Student: Which surface does the binder cover? Our target is a surface layer protein A domain-containing protein from Lactobacillales: MLLALISLTFASFSVSTAQNIQAVSKYSEKWHTVKTTEKVYRYKPYVPRGAAMYQMKFIHKTPIKKGTYLKLRSPGTHYAWQIKRGGHYWAILRNDARWFKNVR

The starting minibinder, of 83 residues, is: MSEPSAAERAEAQRLFDEFKRDYDEIVRSNPGPERSAKVHALYKRMSARANAASPEVKRLFDEHQREFMRRILGPGFDEEEDQ

Here is the predicted structure of the unmutated complex.
């Protein structure tokens, strides 16, 4: 019984990880229109004067309601998700693709 | 000597080329959630190497990094709107 539970847990983790990888890579180049399925927060990425790029901060935390239409992509940076909103680019600090669904 | 030397420019370029090579490998090898952590660690390592060379090499290396990231993130990530 214990070994079976451990095996099931590993199988679940492996499947979830593979699904997340495929979903994120799908968004790597083009902007996609999506609709949020839960509340998330957007941030402005900011590198303070004189700081190195790895010292990037995320400022101006702003809520985005469930059901919000966004244009997003995953450009392969310090964070997984970039959105375009209000003429600006913003960060979403999620590491999965489960907070939105495709619209087109 | 207020301008960077040719040697300093060359060293900063060599460090950035090494960064870019390792960056491309990380992106190719890690299509999922581990990519961001590995990219962050790479930035930190390469920035430390540039700093160990000289302040001018560090400044030039950081500028190469900002130009690279500007292409990906768009303008304004290195500005704070002050108010």
């Amino acid at each position: 019984m214990l070994l079976a539970l451990i095996s099931l847990t590993f199988a679940s983790f492996s499947v979830s990880t593979a699904q997340n990888i495929q979903a994120v890579s799908k968004y790597s180049e083009k902007w996609h229109t999506v609709k949020t399925t839960e509340k998330v927060y957007r941030y402005k990425p900011y590198v303070p004067r004189g700081a190195a790029m790895y010292q990037m901060k995320f400022i101006h935390k702003t809520p985005i309601k469930k059901g919000t239409y966004l244009k997003l992509r995953s450009p392969g940076t310090h964070y997984a998700w970039q959105i375009k909103r209000g003429g600006h680019y913003w960060a979403i600090l999620r590491n999965d693709a489960r907070w939105f669904k495709n619209v087109r | 000597m207020s301008e960077p030397s040719a040697a300093e420019r060359a060293e900063a370029q060599r460090l950035f080329d090494e960064f870019k090579r390792d960056y491309d490998e990380i992106v190719r090898s890690n299509p999922g959630p581990e990519r961001s952590a590995k990219v962050h660690a790479l930035y930190k390592r390469m920035s430390a190497r540039a700093n160990a060379a000289s302040p001018e090499v560090k400044r030039l290396f950081d500028e190469h990094q900002r130009e690279f990231m500007r292409r990906i993130l768009g303008p304004g990530f290195d500005e704070e709107e002050d108010q």

Tutor: Mostly two target loops, one carrying Met53 and Tyr54, the other Gly76, Thr77 and His78. The binder's helices lie against them, while its tail reaches target Lys44, Tyr46 and Val47. All structures and binding outcomes here are computer predictions, not measurements. Each variant is built on and compared with the incumbent, the best design so far.

Student: Suppose someone swaps P31V and F77M into the binder. Is that an upgrade?

Tutor: Yes, a predicted upgrade, and both enter the incumbent. In a binder loop, Val31 keeps proline's contact with target Ile21 and adds Asn95. In the tail, Met77 loses packing but retains a backbone hydrogen bond to target Val47. Neither swap can be credited alone.

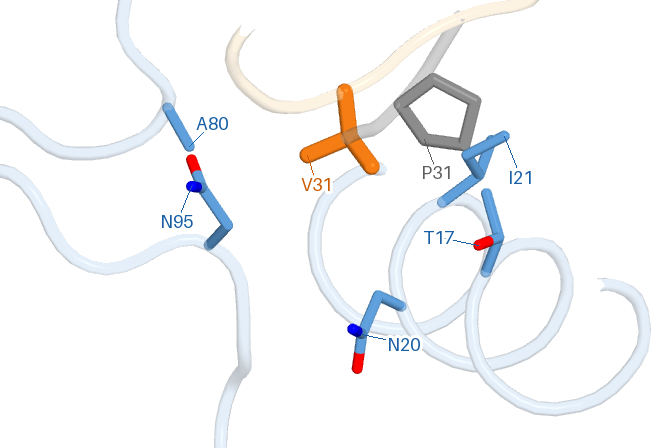
P31V near target Ile21 and Asn95, with the old binder overlaid on the new pose: old side chain gray, new orange, target residues blue. Dashes in these pictures mark polar contacts in a single prediction; some don't hold up in repeat predictions, and the text doesn't count them.

Student: Does binding survive I72L with L73K intact?

Tutor: No, predicted binding weakens sharply, with no reliable pose. Leu73, on the binder's third helix, had nestled against target Pro45, Met56 and Tyr79. A charge may suit that greasy patch poorly, though its neighbor changes too.

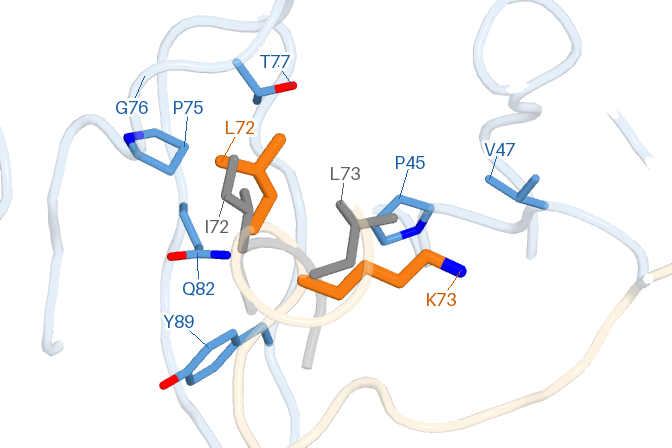
I72L and L73K overlaid on the earlier pose, near target Pro45, Thr77 and Gln82.

Student: What happens to binding in the D62Y variant?

Tutor: It is predicted to drop. Neither residue at this third-helix position steadily touches the target. Elsewhere, binder Tyr43 loses target Ala52 while other contacts form, leaving no clear explanation.

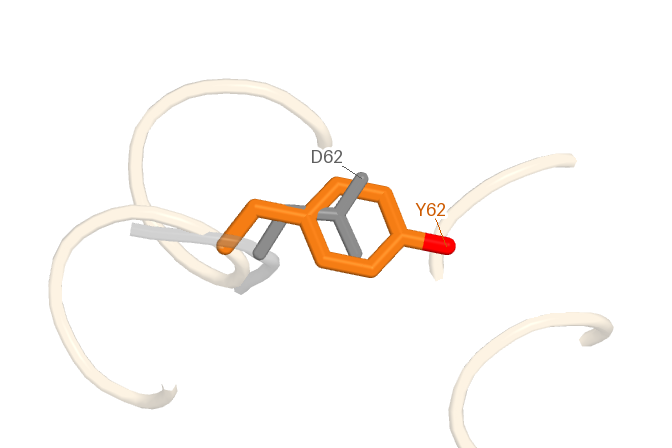
D62Y, with no target residue close enough to draw.

Student: Say whether E34V hurts or helps.

Tutor: Neither, by prediction, so the incumbent stays. This second-helix position makes no lasting target contact either way, which may explain the tolerance.

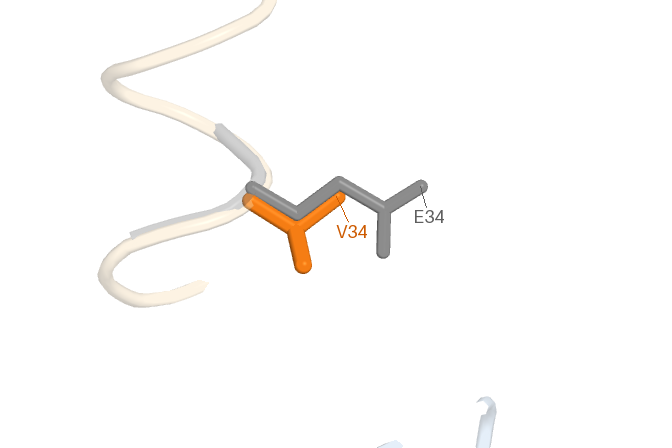
E34V, with no target residue within drawing range.

Student: Would I72V with E79Q be an upgrade?

Tutor: No, more of a predicted wash, and neither is kept. Binder Val72 still rests on target Thr77, and both positions retain their backbone hydrogen bonds, to target Gln82 and Lys44 respectively. Such bonds need no particular side chain.

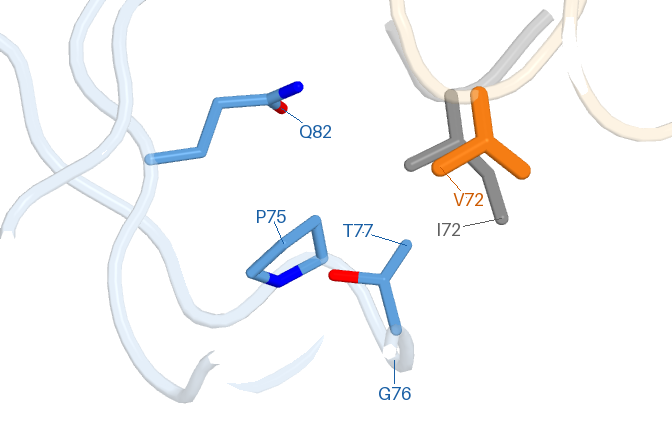
I72V beside target Thr77 and Gln82.

Student: Does binding survive Y23R, E79D and D82T?

Tutor: It weakens in the model. On the binder's first helix, Arg23 still bonds to target Gly76's backbone but loses tyrosine's packing and hydrogen bond with Thr77. In the tail, Asp79 keeps its bond to target Lys44, and Thr82 settles against Lys44 and His88. The culprit is unclear.

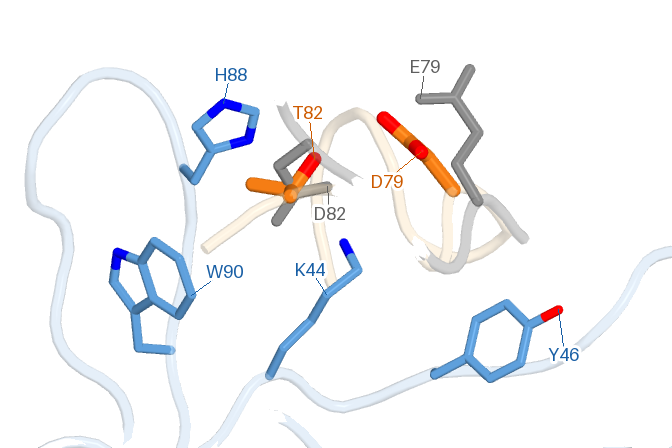
D82T and E79D near target Lys44 and His88.

Student: What happens with E80S?

Tutor: Predicted binding falls steeply. The tail's Glu80 lay against target Tyr46 and made a backbone hydrogen bond to His60. Serine does neither, and the tail also loses bonds to target Lys44 and Val47. The longer side chain probably helps anchor this stretch.

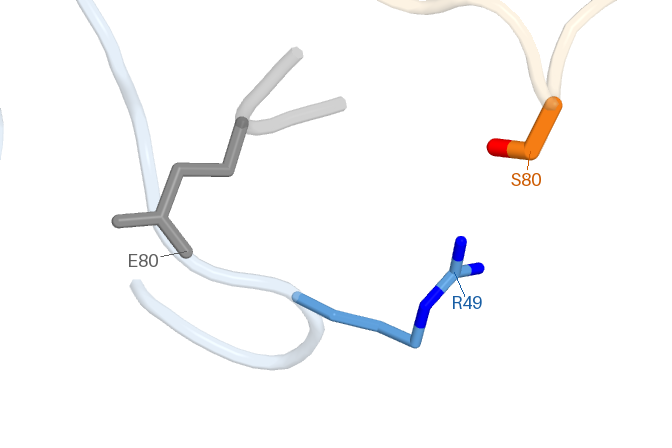
E80S near target Arg49, with the old binder overlaid on the new pose.

Student: Do S36N, D62Y and M77F together hurt or help?

Tutor: They help in the prediction, and all enter the incumbent. The pose shifts. On the binder's second helix, Ser36 bonded to target His78's backbone; Asn36's amide reaches the backbones of Thr77 and Tyr79. Binder Tyr62 now meets target Ala52, and the restored Phe77 covers target Pro45, Val47 and Met53. D62Y alone fared worse, so context may matter, or its partners may outweigh it.

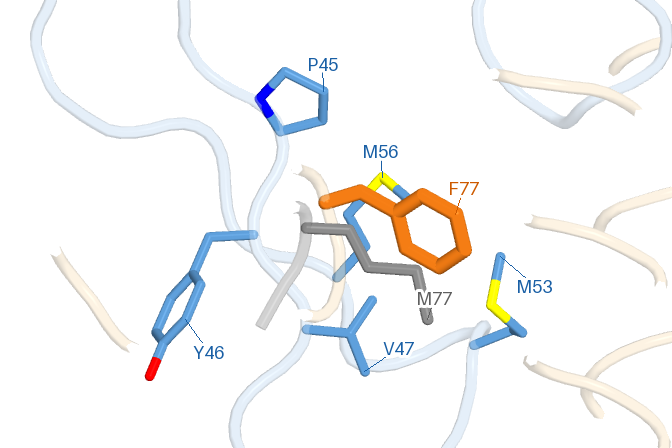
M77F beside target Pro45, Val47 and Met53.

Student: Suppose we try L73R with D78E. An upgrade?

Tutor: No, a large predicted downgrade, without a dependable pose. Binder Leu73 had been pressing on target Pro75 and Thr77, while the tail's Asp78 only grazed target Val47. That makes charge at 73 the likelier cause, though it isn't isolated.

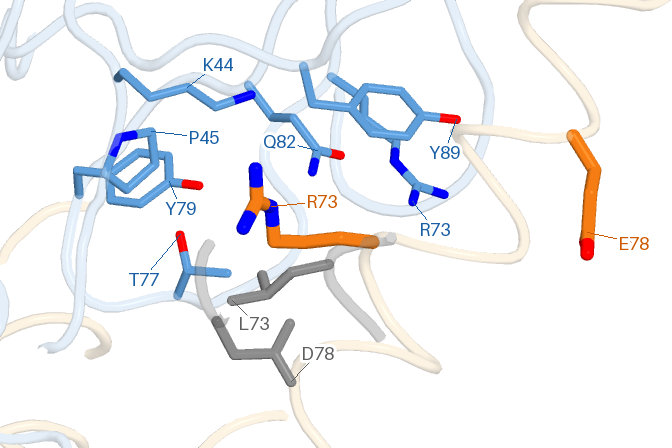
L73R and D78E near target Thr77, Tyr79 and Gln82.

Student: Does binding come through Y23I intact?

Tutor: No, modelled binding weakens greatly. Binder Tyr23 leaned on target Gly76 and hydrogen-bonded to its backbone. Isoleucine has no polar group to offer and hardly reaches. The pose shifts, and binder Asn36 loses its bond to target Thr77.

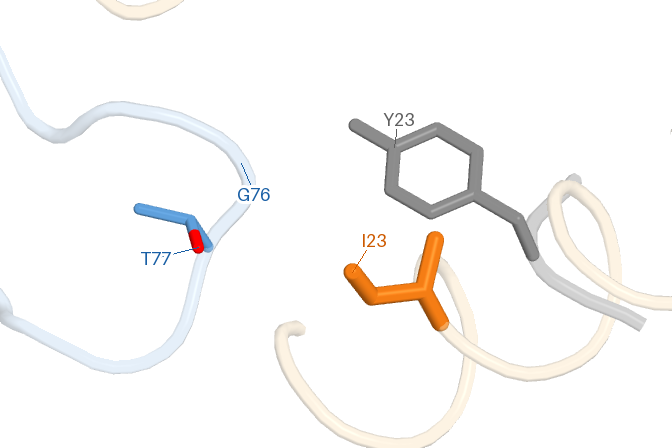
Y23I near target Gly76 and Thr77.

Student: What happens with Y23W, R66F and F77H?

Tutor: Expected binding drops sharply as the pose moves. Binder Trp23 preserves the contacts with target Gly76. However, Phe66 on the third helix loses arginine's hydrogen bond to target Ala51's backbone, and the more polar His77 gives up phenylalanine's packing. Either loss could contribute.

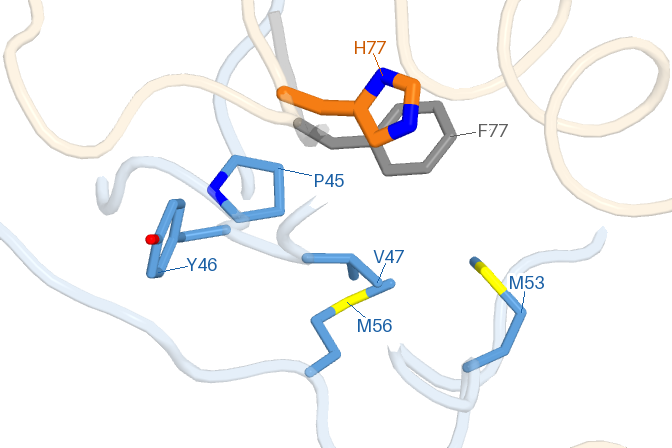
F77H near target Pro45, Val47 and Met53.

Student: Say whether R35T, P75Y and G76W hurt or help.

Tutor: They hurt badly in the prediction, leaving no trustworthy pose. Arg35, on the binder's second helix, had formed a salt bridge with target Glu29. In the tail, Pro75 touched target Tyr89 and Gly76 bonded to target Lys44. Losing the charge could matter, as could crowding the tail with rings.

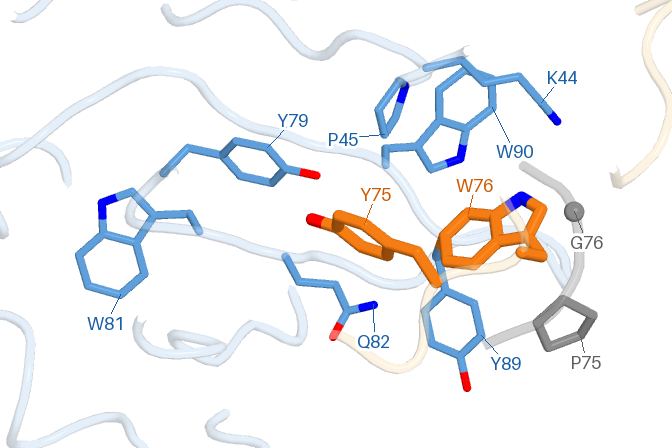
G76W and P75Y near target Lys44 and Tyr89.

Student: Would Y23N, V39N and H40L be an upgrade?

Tutor: No, the model calls it a wash, so the incumbent stands. Binder Asn23 keeps the bond to target Gly76, suggesting a ring isn't essential there. As the pose shifts, the second helix trades partners: position 39 moves from target Thr77 to His78, and 40 from His78 to Tyr54.

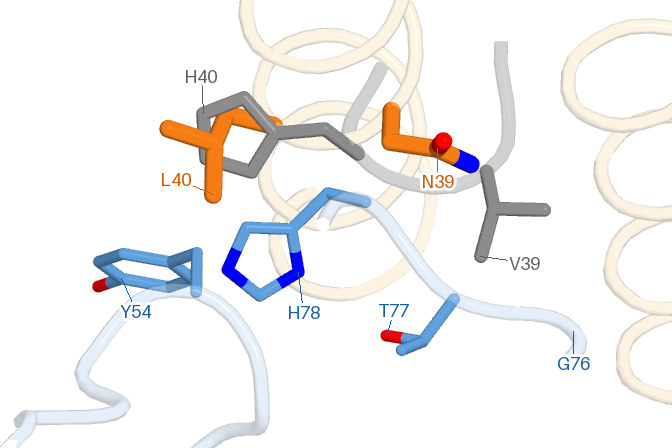
V39N and H40L near target Tyr54, Thr77 and His78.

Student: Does binding survive L73F, F77Y and E81K?

Tutor: No, it is predicted to weaken severely, and no pose is credible. Binder Leu73 and Phe77 had both packed against the target, and the tail's Glu81 lay on target Tyr46. Extra bulk or the reversed charge could be responsible.

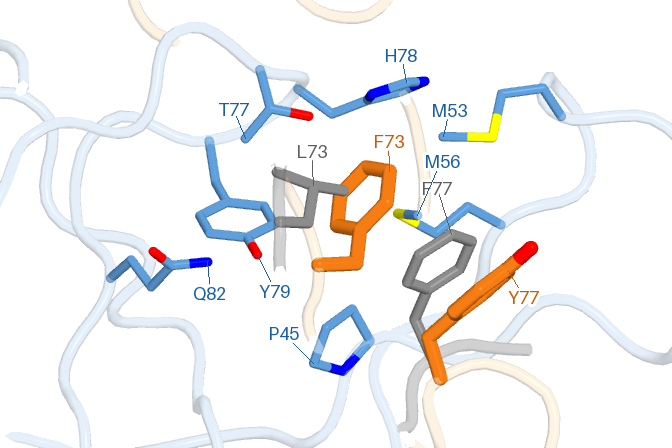
L73F and F77Y near target Pro45, Met53 and Thr77.

Student: What happens in the Y23E variant?

Tutor: Predicted binding goes down. Binder Glu23 loses target Gly76 and merely brushes Met53 in a shifted pose. Tyrosine, arginine, tryptophan and asparagine all make the Gly76 bond and can all donate hydrogen bonds, so a donor seems useful, though no guarantee.

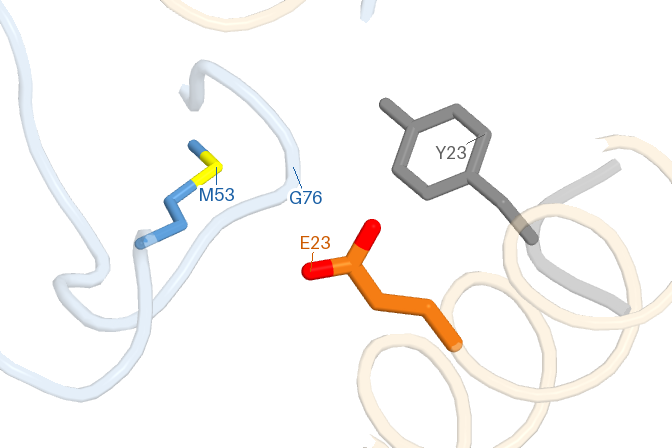
Y23E near target Met53 and Gly76.

Student: Do Q65D and E81R hurt or help?

Tutor: They hurt, the model says, and the pose moves. Gln65, on the binder's third helix, rested on target Met53, which the shorter aspartate scarcely reaches. Binder Arg81 trades packing on target Tyr46 for a backbone bond to His60. Their effects can't be separated.

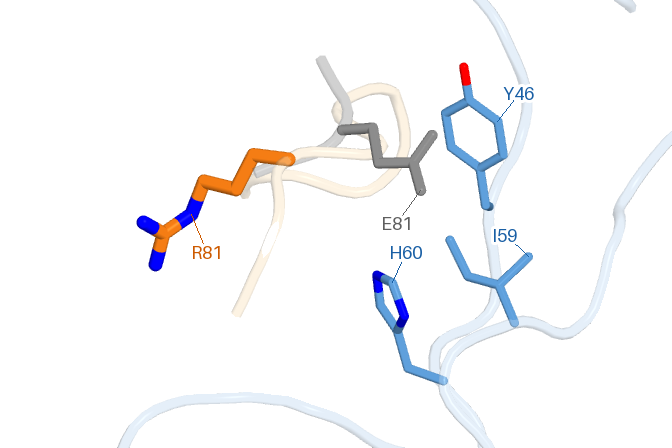
E81R near target Tyr46 and His60.

Student: Suppose someone swaps in Q65E. An upgrade?

Tutor: Yes, a predicted upgrade, and it joins the incumbent. Binder Glu65 keeps the packing on target Met53 and adds a hydrogen bond to its backbone. Glutamate plausibly combines glutamine's reach with a stronger acceptor, whereas aspartate has the charge without the length.

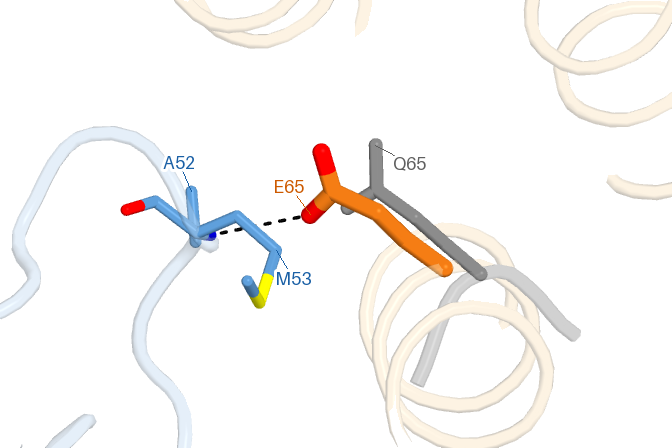
Q65E beside target Ala52 and Met53.

Student: Does binding survive Y43S intact?

Tutor: No, computed binding weakens greatly. From the binder's second helix, Tyr43 spanned both target loops, touching Met53, Tyr54 and His78 and hydrogen-bonding to Thr77. Serine holds only the Met53 and Tyr54 side, and the pose shifts. The ring's reach across the gap seems important.

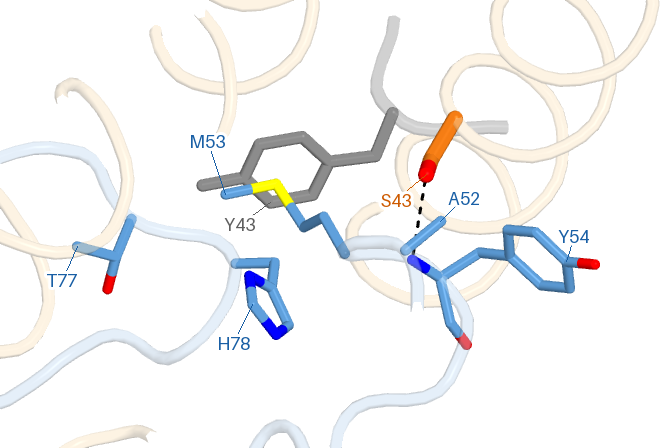
Y43S among target Met53, Tyr54, Thr77 and His78.

Student: Which design comes out best?

Tutor: The one with P31V, S36N, D62Y and Q65E, and with Phe77 restored. Its modelled interface is confident, and it is predicted to bind far better than the start: MSEPSAAERAEAQRLFDEFKRDYDEIVRSNVGPERNAKVHALYKRMSARANAASPEVKRLFYEHEREFMRRILGPGFDEEEDQ

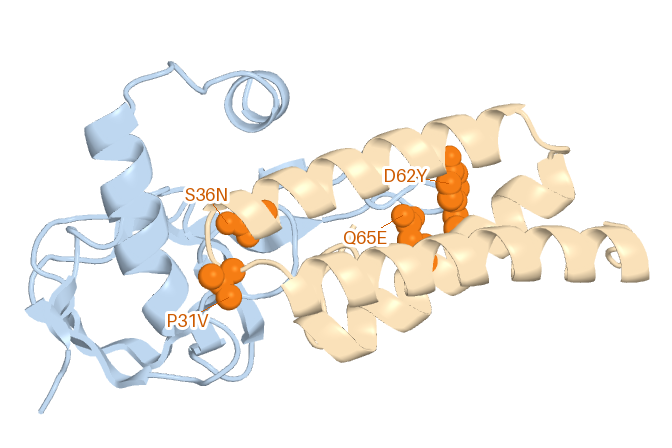
The final complex, target pale blue and binder pale orange, with side chains that differ from the start as orange spheres.

Student: So what does this target want from a binder?

Tutor: The predictions favor hydrogen bonds to its loop backbones, supported by packing. Single swaps argue for binder Tyr43 bridging the loops, a donor such as Tyr23 facing target Gly76, Glu65 reaching target Met53, and Glu80 anchoring the tail on target Tyr46.

Combined swaps suggest, less firmly, keeping binder Asn36 and Arg66 for backbone bonds, Arg35 opposite target Glu29, and Leu73 and Phe77 for nonpolar packing. The predictions discourage serine at binder positions 43 or 80 and isoleucine or glutamate at 23. Positive charge at 73 and bulky rings at 75 and 76 also look risky, though those appear only alongside other swaps.